# Fitting an antibody Fv to a DUF302 domain

The binder covers a stretch of β-strands, with neighbouring loops and part of a helix, on a DUF302 domain-containing protein from Polyangiaceae. This surface mixes hydrophobic side chains, charged groups and exposed backbone. All structures and outcomes here are computational predictions, and none comes from an assay.

Target sequence: MKEHNRLRIERLTARYARRIEETRPTAEAEFLREFDALRERVLRPQMEEFAGELRKAGHAPRLVFDEGHGRPSIELALGLREATATRNVVGFCVIRWTGYPLQVLAYLEVNPTPFDLDRFARPADVSPERVEQLLVEAIEQILVCNAP

Starting Fv: VH: QVQLVQSGAEVKKPGSSVKVSCKASGGTFRNYAVGWVRQAPGQGLEWVGSVLPISGAANYARKFQGRVTITADKSSNIAYMELTSLRFEDTAVYYCARMLLVPDEDDGEYNLSPLDVWGQGTTVTVSS VL: QSALTQPPSASGSPGQSVTISCTGTYNSNAFGEFISWYQQHAGKVPKLMIFEVSKRPSGVPDRFSGSKSGNTASLTVSGLQAEDEADYYCSSIFLAHGYIVFGGGTKLTVL

Folding the sequences together gives this model.
């Protein structure tokens, strides 16, 4: 076997082993369990708090779970007072691409232009302070873009 | 060399539907996704959606959700885009394009190389 | 409105360098990992010039280069030639929904 072919096989095998470890079923189950804990302990309570403030202003916020079929998620969907029906949401989901590492993604859709806001390697990397910042900035953008 | 060959130009009335085909020539769609992009006269490029032929999984831009269906027949190497309830603003050239998803062997990274091979385009005109 | 903004036009003389910008319309930490650039001559189909910010497909001259800083990606065309006169589009993949968004395009004129 030629030396360059041996080195190539070694590199491919190392990459394969890394991918197997990153995508092992137990690691995925742990990630999804951690995301569920994040969603219930941090994301939902904060989104409910902002929804309360938005309702006081006459808007129609809703929390929507698991939008996008087979992707664990939570999003705050804003029905704005006196606005036409358009998609305005801020949310968090799990990215589940074949062969791509699991991540938590924060996203925004404004009328309905899409933005990926931030990515997190683990649910534990998502701090309550970062969530508040993301929600405030996203809601501001939704209100500004839909203002008459 | 892979070439994408699309069906011919279409003239349609408002409220009708159009179905555009895209066939791989000199190759196959295996291990690729097929994307659809449109361009109205004098305007920029606009994403419509995609399909992964091996699984049939499709993804649509929000603007087209509910009006577009993108499918593929992996046995014939043909992908289709159907747009319903046509409006005057749907007048455009519709392109299919191959999306290459290849790990970068030398760097050990995944590469996403969208739209590396394009079809010749299909002109769809919506008029009364 | 697009998630990506480009200037509507750019120009340069033969042999010069021209840079075309592509700016996200919302400042985010997730901007720009999957930025691609397409060239389209009048009446022709688009051609992929750059992907993943700065990678060139086989057959694209190295005088085409891409970069990113903060919320702005850039395409630089050095050693400008008459055949570089075309429309240039940036694009990004949005991972939350798995679809592509294009900038509005930049018409590059070679003077």
């Amino acid at each position: 076997m030629k030396e360059h072919n041996r080195l190539r096989i070694e590199r491919l095998t190392a990459r394969y082993a890394r991918r197997i470890e990153e995508t092992r079923p137990t690691a995925e189950a742990e990630f999804l369990r951690e995301f569920d804990a994040l969603r219930e302990r941090v994301l939902r309570p904060q989104m409910e708090e902002f929804a309360g403030e938005l309702r006081k202003a006459g808007h129609a916020p809703r929390l929507v779970f698991d939008e996008g079929h087979g992707r664990p998620s939570i999003e705050l969907a804003l029905g704005l007072r006196e606005a036409t029906a358009t998609r305005n949401v801020v949310g968090f989901c799990v990215i589940r691409w074949t062969g791509y590492p699991l991540q938590v993604l924060a996203y925004l859709e404004v009328n309905p232009t899409p933005f990926d806001l931030d990515r997190f390697a683990r649910p534990a990397d998502v701090s309550p302070e970062r969530v508040e910042q993301l929600l405030v900035e996203a809601i501001e953008q939704i209100l500004v873009c839909n203002a008459p | 060399q892979v070439q994408l060959v699309q069906s011919g130009a279409e003239v349609k009335k408002p409220g009708s539907s159009v179905k555009v085909s895209c066939k791989a020539s000199g190759g196959t769609f295996r291990n690729y996704a097929v994307g659809w992009v449109r361009q109205a006269p004098g305007q920029g490029l606009e994403w419509v959606g995609s399909v992964l032929p091996i699984s049939g999984a499709a993804n649509y831009a929000r603007k087209f959700q509910g009006r577009v269906t993108i499918t593929a027949d992996k046995s014939s190497n043909i992908a289709y885009m159907e747009l319903t309830s046509l409006r005057f603003e749907d007048t455009a050239v519709y392109y299919c394009a191959r999306m290459l998803l290849v790990p970068d062997e030398d760097d050990g990274e995944y590469n996403l190389s969208p739209l590396d091979v394009w079809g010749q385009g299909t002109t769809v005109t919506v008029s009364s | 409105q697009s998630a990506l903004t480009q200037p509507p036009s750019a120009s340069g003389s033969p042999g010069q360098s021209v840079t075309i910008s592509c700016t996200g319309t919302y400042n985010s930490n997730a901007f720009g990992e999957f930025i691609s650039w397409y060239q389209q001559h009048a009446g022709k189909v688009p051609k992929l010039m750059i992907f993943e910010v700065s990678k060139r497909p086989s057959g694209v001259p190295d005088r085409f280069s891409g970069s990113k800083s903060g919320n702005t990606a850039s395409l630089t065309v050095s050693g400008l030639q008459a055949e570089d006169e075309a429309d240039y589009y940036c694009s990004s993949i949005f991972l939350a929904h798995g679809y592509i968004v294009f900038g509005g395009g930049t018409k590059l004129t070679v003077l």

H: and L: mark the binder's heavy and light chains, and unprefixed residues belong to the target. Numbering runs sequentially along each chain. Each step edits the reference, the best design so far.

## Step 1

Do H:Y110M in CDR-H3 and L:F94W in CDR-L3 reduce the binder's affinity for the target? Yes, predicted affinity decreases.

Methionine gives up tyrosine's hydrogen bond to R19 and contact with G99, touching W97 instead. Tryptophan keeps phenylalanine's contacts with P114, F115 and D116 and adds hydrogen bonds. However, the binder moves, and L:A30, L:A96 and L:H97 lose hydrogen bonds, which may outweigh those gains.

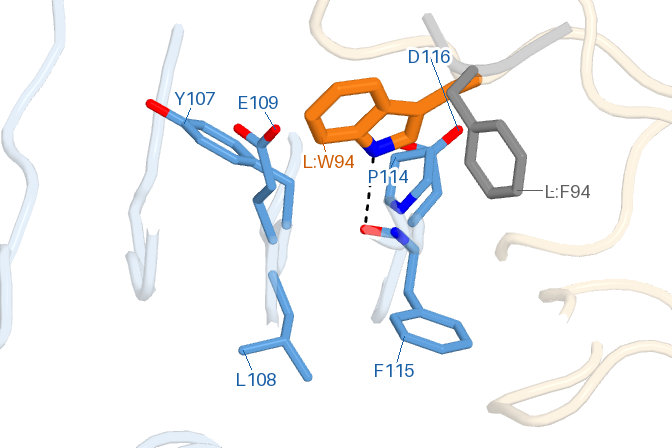
L:F94W near P114, F115 and D116, with the old side chain gray, the new one orange and target residues blue. These views use one predicted model apiece and draw its polar contacts as dashes; the discussion ignores those that don't recur across predictions.

## Step 2

Is the variant with L:H97F and L:V101F, both in CDR-L3, going to bind worse? No, it is predicted to bind better, and it becomes the reference.

L:F97 trades histidine's hydrogen bond to E109 for contact with Y107, a natural partner for an aromatic ring. L:F101 only grazes P114, where valine rested. The binder also resettles: H:E109 pairs backbone to backbone with R96, and H:Y110 lies against I95 and W97. This better seating of CDR-H3 may explain the gain, though neither edit can be credited alone.

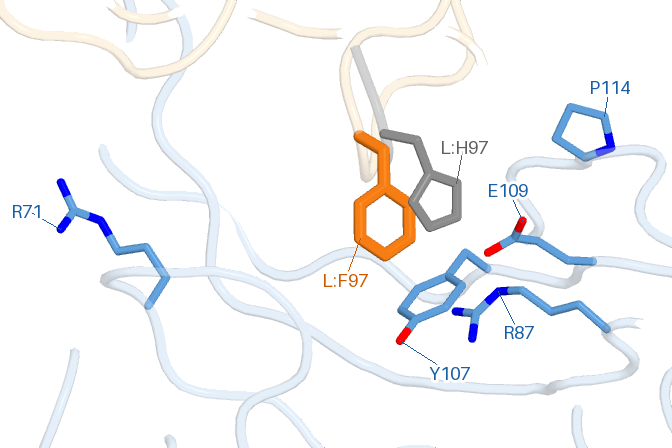
L:H97F beside Y107 and E109.

## Step 3

How do H:L101W and H:Y110M, both in CDR-H3, affect the bound state? The modelled bound state is destabilised.

Leucine touched T98, whereas the bulkier tryptophan finds no lasting partner. Methionine keeps W97 but loses I95 and the backbone bond to T98, and H:E109 releases R96. A flexible chain may brace this loop less well than a flat ring.

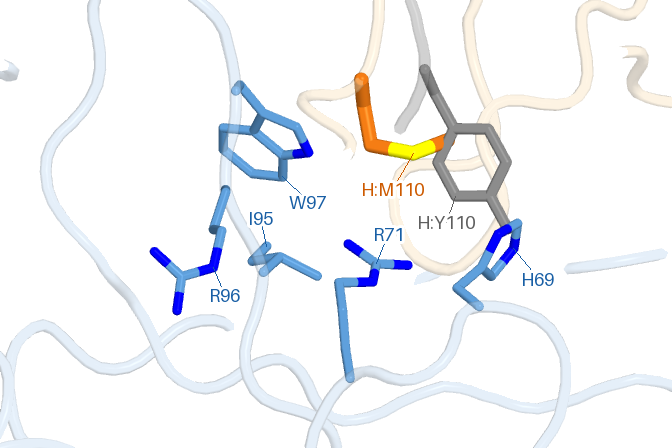
H:Y110M near I95, R96 and W97.

## Step 4

How does a binder with L:N29Y in CDR-L1 and L:I93H in CDR-L3 compare with the reference? It is predicted to underperform by a wide margin.

L:N29 hydrogen-bonded to D118 and paired with the backbone of L117, while L:I93 only brushed D116. The variant cannot be placed reliably on the target, so its contacts are unknown. Tyrosine may crowd the strand, or polar histidine may disturb the loop's packing.

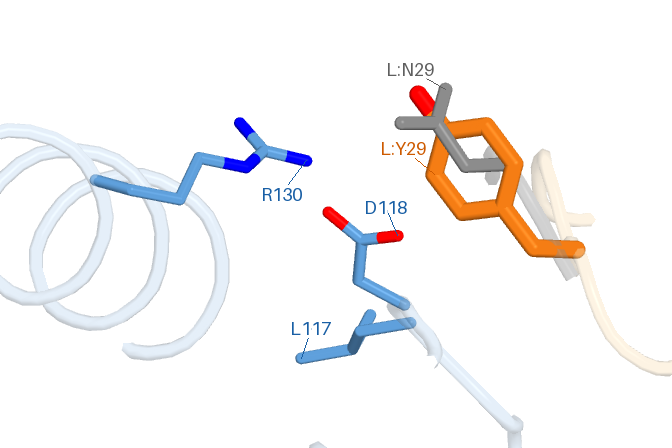
L:N29Y with L117, D118 and R130.

## Step 5

Does the variant with L:N29K and the CDR-L3 edit L:L95F lose or gain affinity? It is expected to lose affinity.

Lysine keeps the backbone pairing with L117 but drops the hydrogen bond to D118, and no salt bridge replaces it. Phenylalanine reaches I95 and R119 but loses leucine's backbone bond to W97. As the binder shifts, H:E109 and H:Y110 lose their hold on R96, I95 and W97, suggesting that the larger ring displaces CDR-H3.

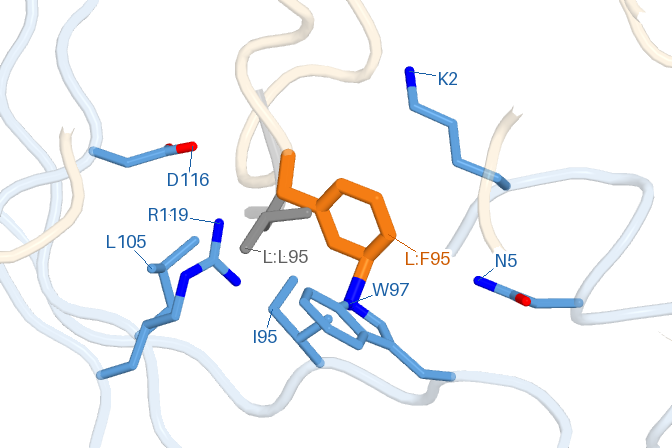
L:L95F among I95, W97, D116 and R119.

## Step 6

Do H:R98D in CDR-H3 and L:S58K in CDR-L2 reduce affinity? Yes, computed affinity falls sharply.

The original residues only skim the target's H4 and E3, respectively, and neither replacement makes a lasting contact. Such small losses hardly explain the result. The binder moves and CDR-H3 slips from I95, R96 and W97, so reversing the charge at the loop's base may alter its shape.

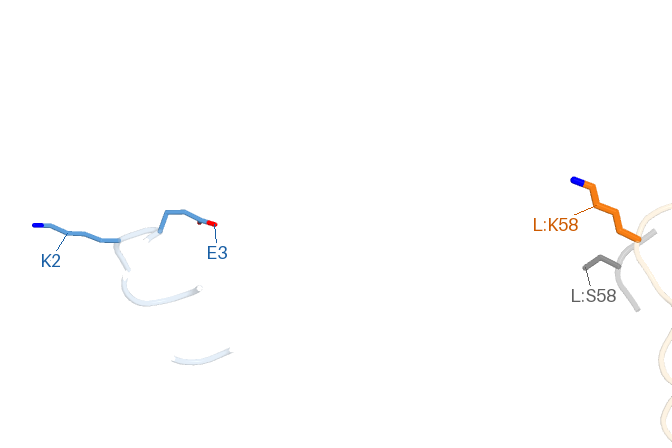
L:S58K near K2 and E3.

## Step 7

Is the variant with H:L112Y in CDR-H3 and L:Y26W in CDR-L1 going to bind worse? Yes, it is predicted to.

Tryptophan keeps tyrosine's contacts with L108, F115, L117 and Q141 and adds E137. On the heavy chain, leucine nestled against W97 and Y100, but its replacement only grazes W97, and CDR-H3 again loses its hold around R96. The cost plausibly lies there, despite new light-chain hydrogen bonds.

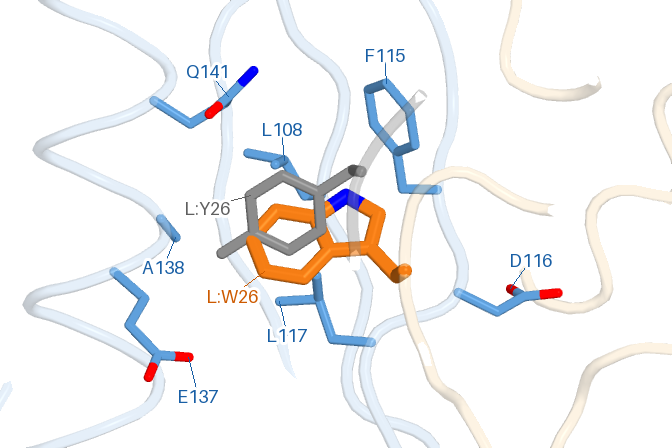
L:Y26W with L108, F115, L117, E137 and Q141.

## Step 8

What do H:Y110F and the CDR-L2 edit L:R56D do to the bound state? The modelled bound state is essentially unaltered.

Phenylalanine preserves the contacts with I95 and W97 and the backbone pairing with T98. The ring therefore seems to matter more than the hydroxyl. L:56 makes no lasting target contact with either charge.

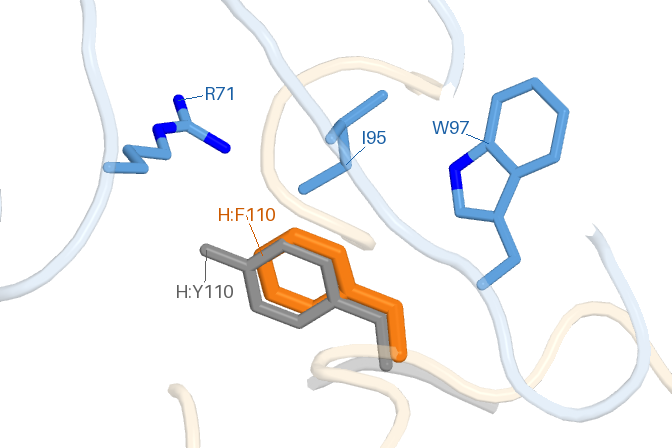
H:Y110F beside R71, I95 and W97.

## Step 9

How does a binder with L:L95F and L:F97H compare with the reference? It probably underperforms, according to the prediction.

Histidine regains its hydrogen bond to E109 but leaves Y107. L:F95 touches I95 and Y100 while losing W97, and CDR-H3 releases R96 and I95. This echoes step 5 and fits a preference for leucine at L:95, although that edit is never tested alone.

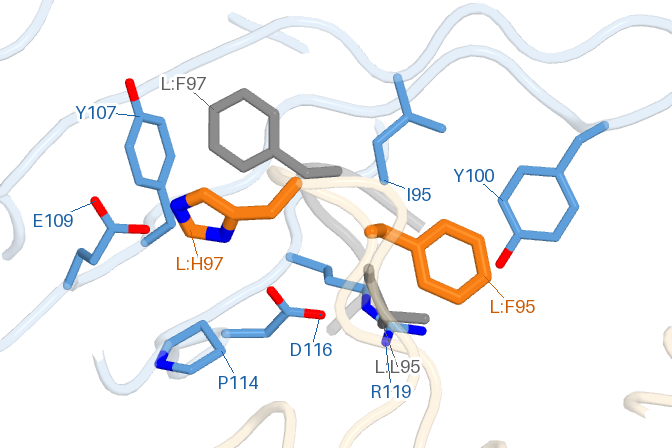
L:L95F and L:F97H with I95, Y100, Y107 and E109.

## Step 10

Does the variant with H:D106R in CDR-H3 and L:Y26L lose or gain affinity? It loses predicted affinity.

Aspartate touched T98 and hydrogen-bonded to the backbone of G99. Arginine instead sits near R19, where like charges can repel, and the loop's backbone bonds to R96 and T98 disappear. Leucine keeps F115 and Q141 but misses L108 and L117, covering less hydrophobic surface than tyrosine. Either edit could be responsible.

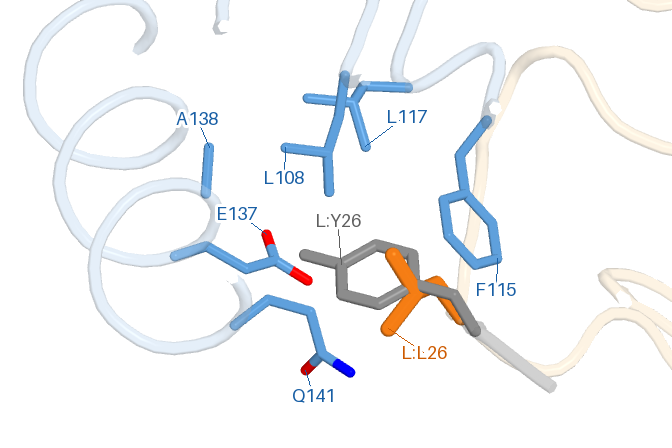
L:Y26L with L108, F115, L117 and Q141.

## Step 11

Do H:E105Y in CDR-H3 and L:S58L reduce affinity? No, predicted affinity seems steady, and the reference stays.

Glutamate was only loosely near R15 and R19, and tyrosine finds no partner. Leucine touches E3 more fully than serine did and bonds to it through its backbone. These peripheral contacts appear to count for little, unless their effects cancel.

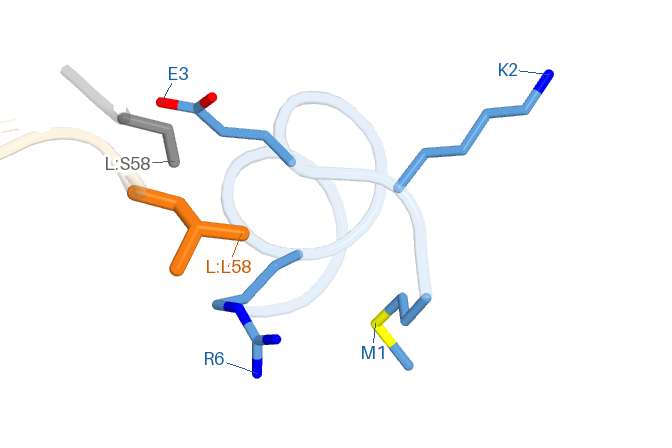
L:S58L near K2, E3 and R6.

## Step 12

Is the variant with H:L100P in CDR-H3 and L:S28N in CDR-L1 going to bind worse? Yes, worse binding is predicted.

Proline, which restricts backbone shape, loses leucine's contacts with the target's H4 and L7. Asparagine reproduces serine's contact with L117 and bond to the D116 backbone, but neighbouring L:N29 loses its pairing with L117. Even a conservative edit may unsettle the residue next door.

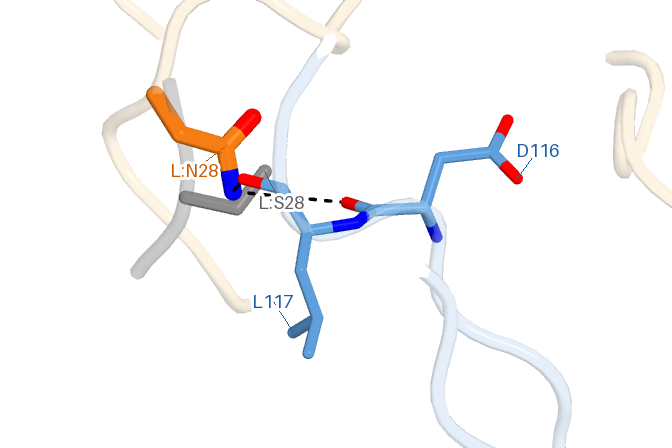
L:S28N beside D116 and L117.

## Step 13

How do H:D106S and H:D107N, both in CDR-H3, affect the bound state? It is destabilised in the model.

H:D106 held T98 and the G99 backbone, and H:D107 formed a salt bridge with R96. Neither neutral replacement stays in contact, and the nearby backbone pairings with R96 and T98 also vanish. The acidic pair probably helps anchor the loop.

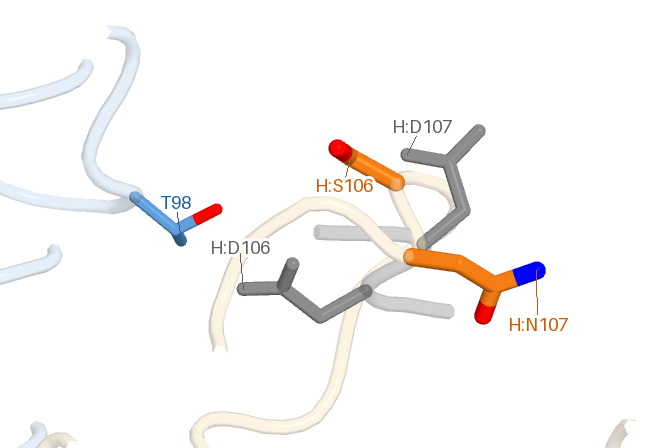
H:D106S and H:D107N near T98, with the old binder laid onto the new pose.

## Step 14

How does a binder with H:N31Q in CDR-H1 and L:A30L in CDR-L1 compare with the reference? It is predicted to outperform it and becomes the new reference.

Alanine touched D116 and D118, and the longer leucine extends to L117 and R119 as well. Even charged residues offer carbon surfaces for such packing. H:V102 also gains contact with T98. Glutamine loses only a faint contact with R8, so leucine is the likelier contributor, though it is not tested separately.

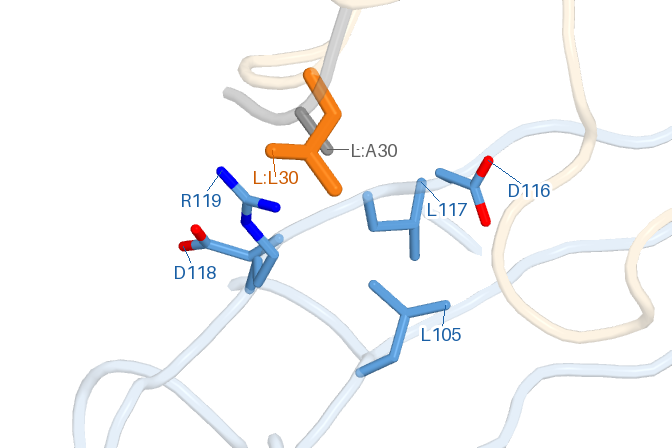
L:A30L against D116, L117, D118 and R119.

## Step 15

Does the variant with H:P103E in CDR-H3 and L:F101I lose or gain affinity? It is expected to lose affinity.

H:103 has no lasting target contact in either form, and isoleucine touches P114 as phenylalanine did. The losses are nearby: H:V102 and H:D106 leave T98, and the bond to G99 breaks. Proline may have been holding the loop in shape.

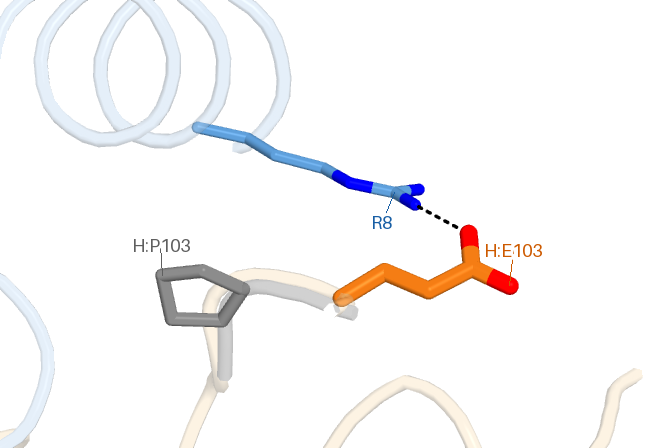
H:P103E near R8, with the old binder laid onto the new pose.

## Step 16

Do H:E109D in CDR-H3 and L:Y26E reduce affinity? Yes, computed affinity decreases.

Aspartate retains the salt bridge with R71 and the backbone pairing with R96, and adds contact with I95. Glutamate at L:26, however, loses all of tyrosine's contacts, while L:L30 leaves L117. Placing a charge at this largely hydrophobic patch is the more likely cause.

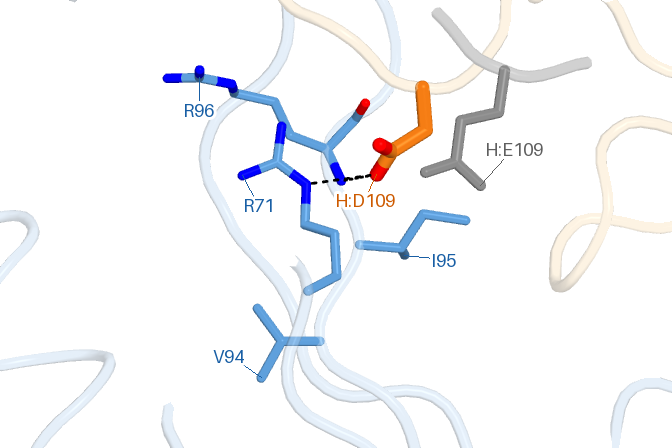
H:E109D with R71, I95 and R96.

## What the target wants

The best design comes from step 14 and carries L:H97F, L:V101F, H:N31Q and L:A30L. It is predicted to bind far better than the start, with a confidently modelled interface.

Final Fv: VH: QVQLVQSGAEVKKPGSSVKVSCKASGGTFRQYAVGWVRQAPGQGLEWVGSVLPISGAANYARKFQGRVTITADKSSNIAYMELTSLRFEDTAVYYCARMLLVPDEDDGEYNLSPLDVWGQGTTVTVSS VL: QSALTQPPSASGSPGQSVTISCTGTYNSNLFGEFISWYQQHAGKVPKLMIFEVSKRPSGVPDRFSGSKSGNTASLTVSGLQAEDEADYYCSSIFLAFGYIFFGGGTKLTVL

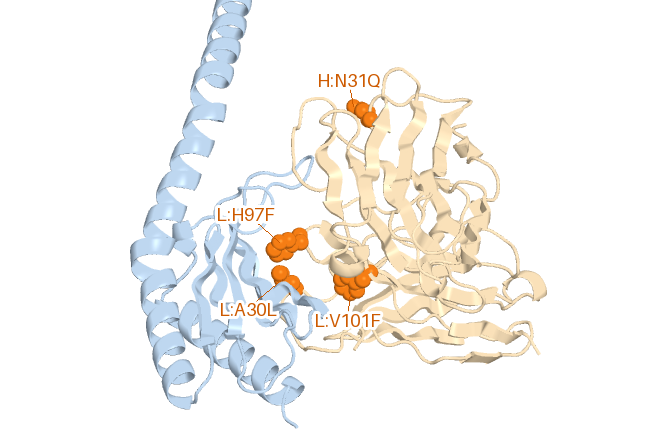
The final complex, with the target pale blue, the binder pale orange and side chains that differ from the start as orange spheres.

Because edits came in pairs, preferences at single positions remain inferences. On the light chain, the predictions favor an aromatic L:26 over L108, F115 and L117, small polar residues at L:28 and L:29, and leucine at L:30 along D116 to R119. In CDR-L3, they favor phenylalanine at L:94 by P114 and F115, leucine at L:95 by W97, and phenylalanine at L:97 against Y107. Salt bridges from L:E33 to R119 and from framework H:R62 to E109 are present in both the starting and final designs.

On the heavy chain, they favor CDR-H3 seated along I95 to Y100. This calls for aspartates at H:106 and H:107, an acidic H:109 facing R71, tyrosine or phenylalanine at H:110, and leucine at H:112, with backbone bonds to R96 and T98.

The predictions argue against extra bulk at L:95 or H:112, a charge at L:26, and removing the loop's aspartates. Changing residues that may shape CDR-H3, such as H:R98 and H:P103, also looks risky. New contacts rarely seem to pay when that loop loses its hold.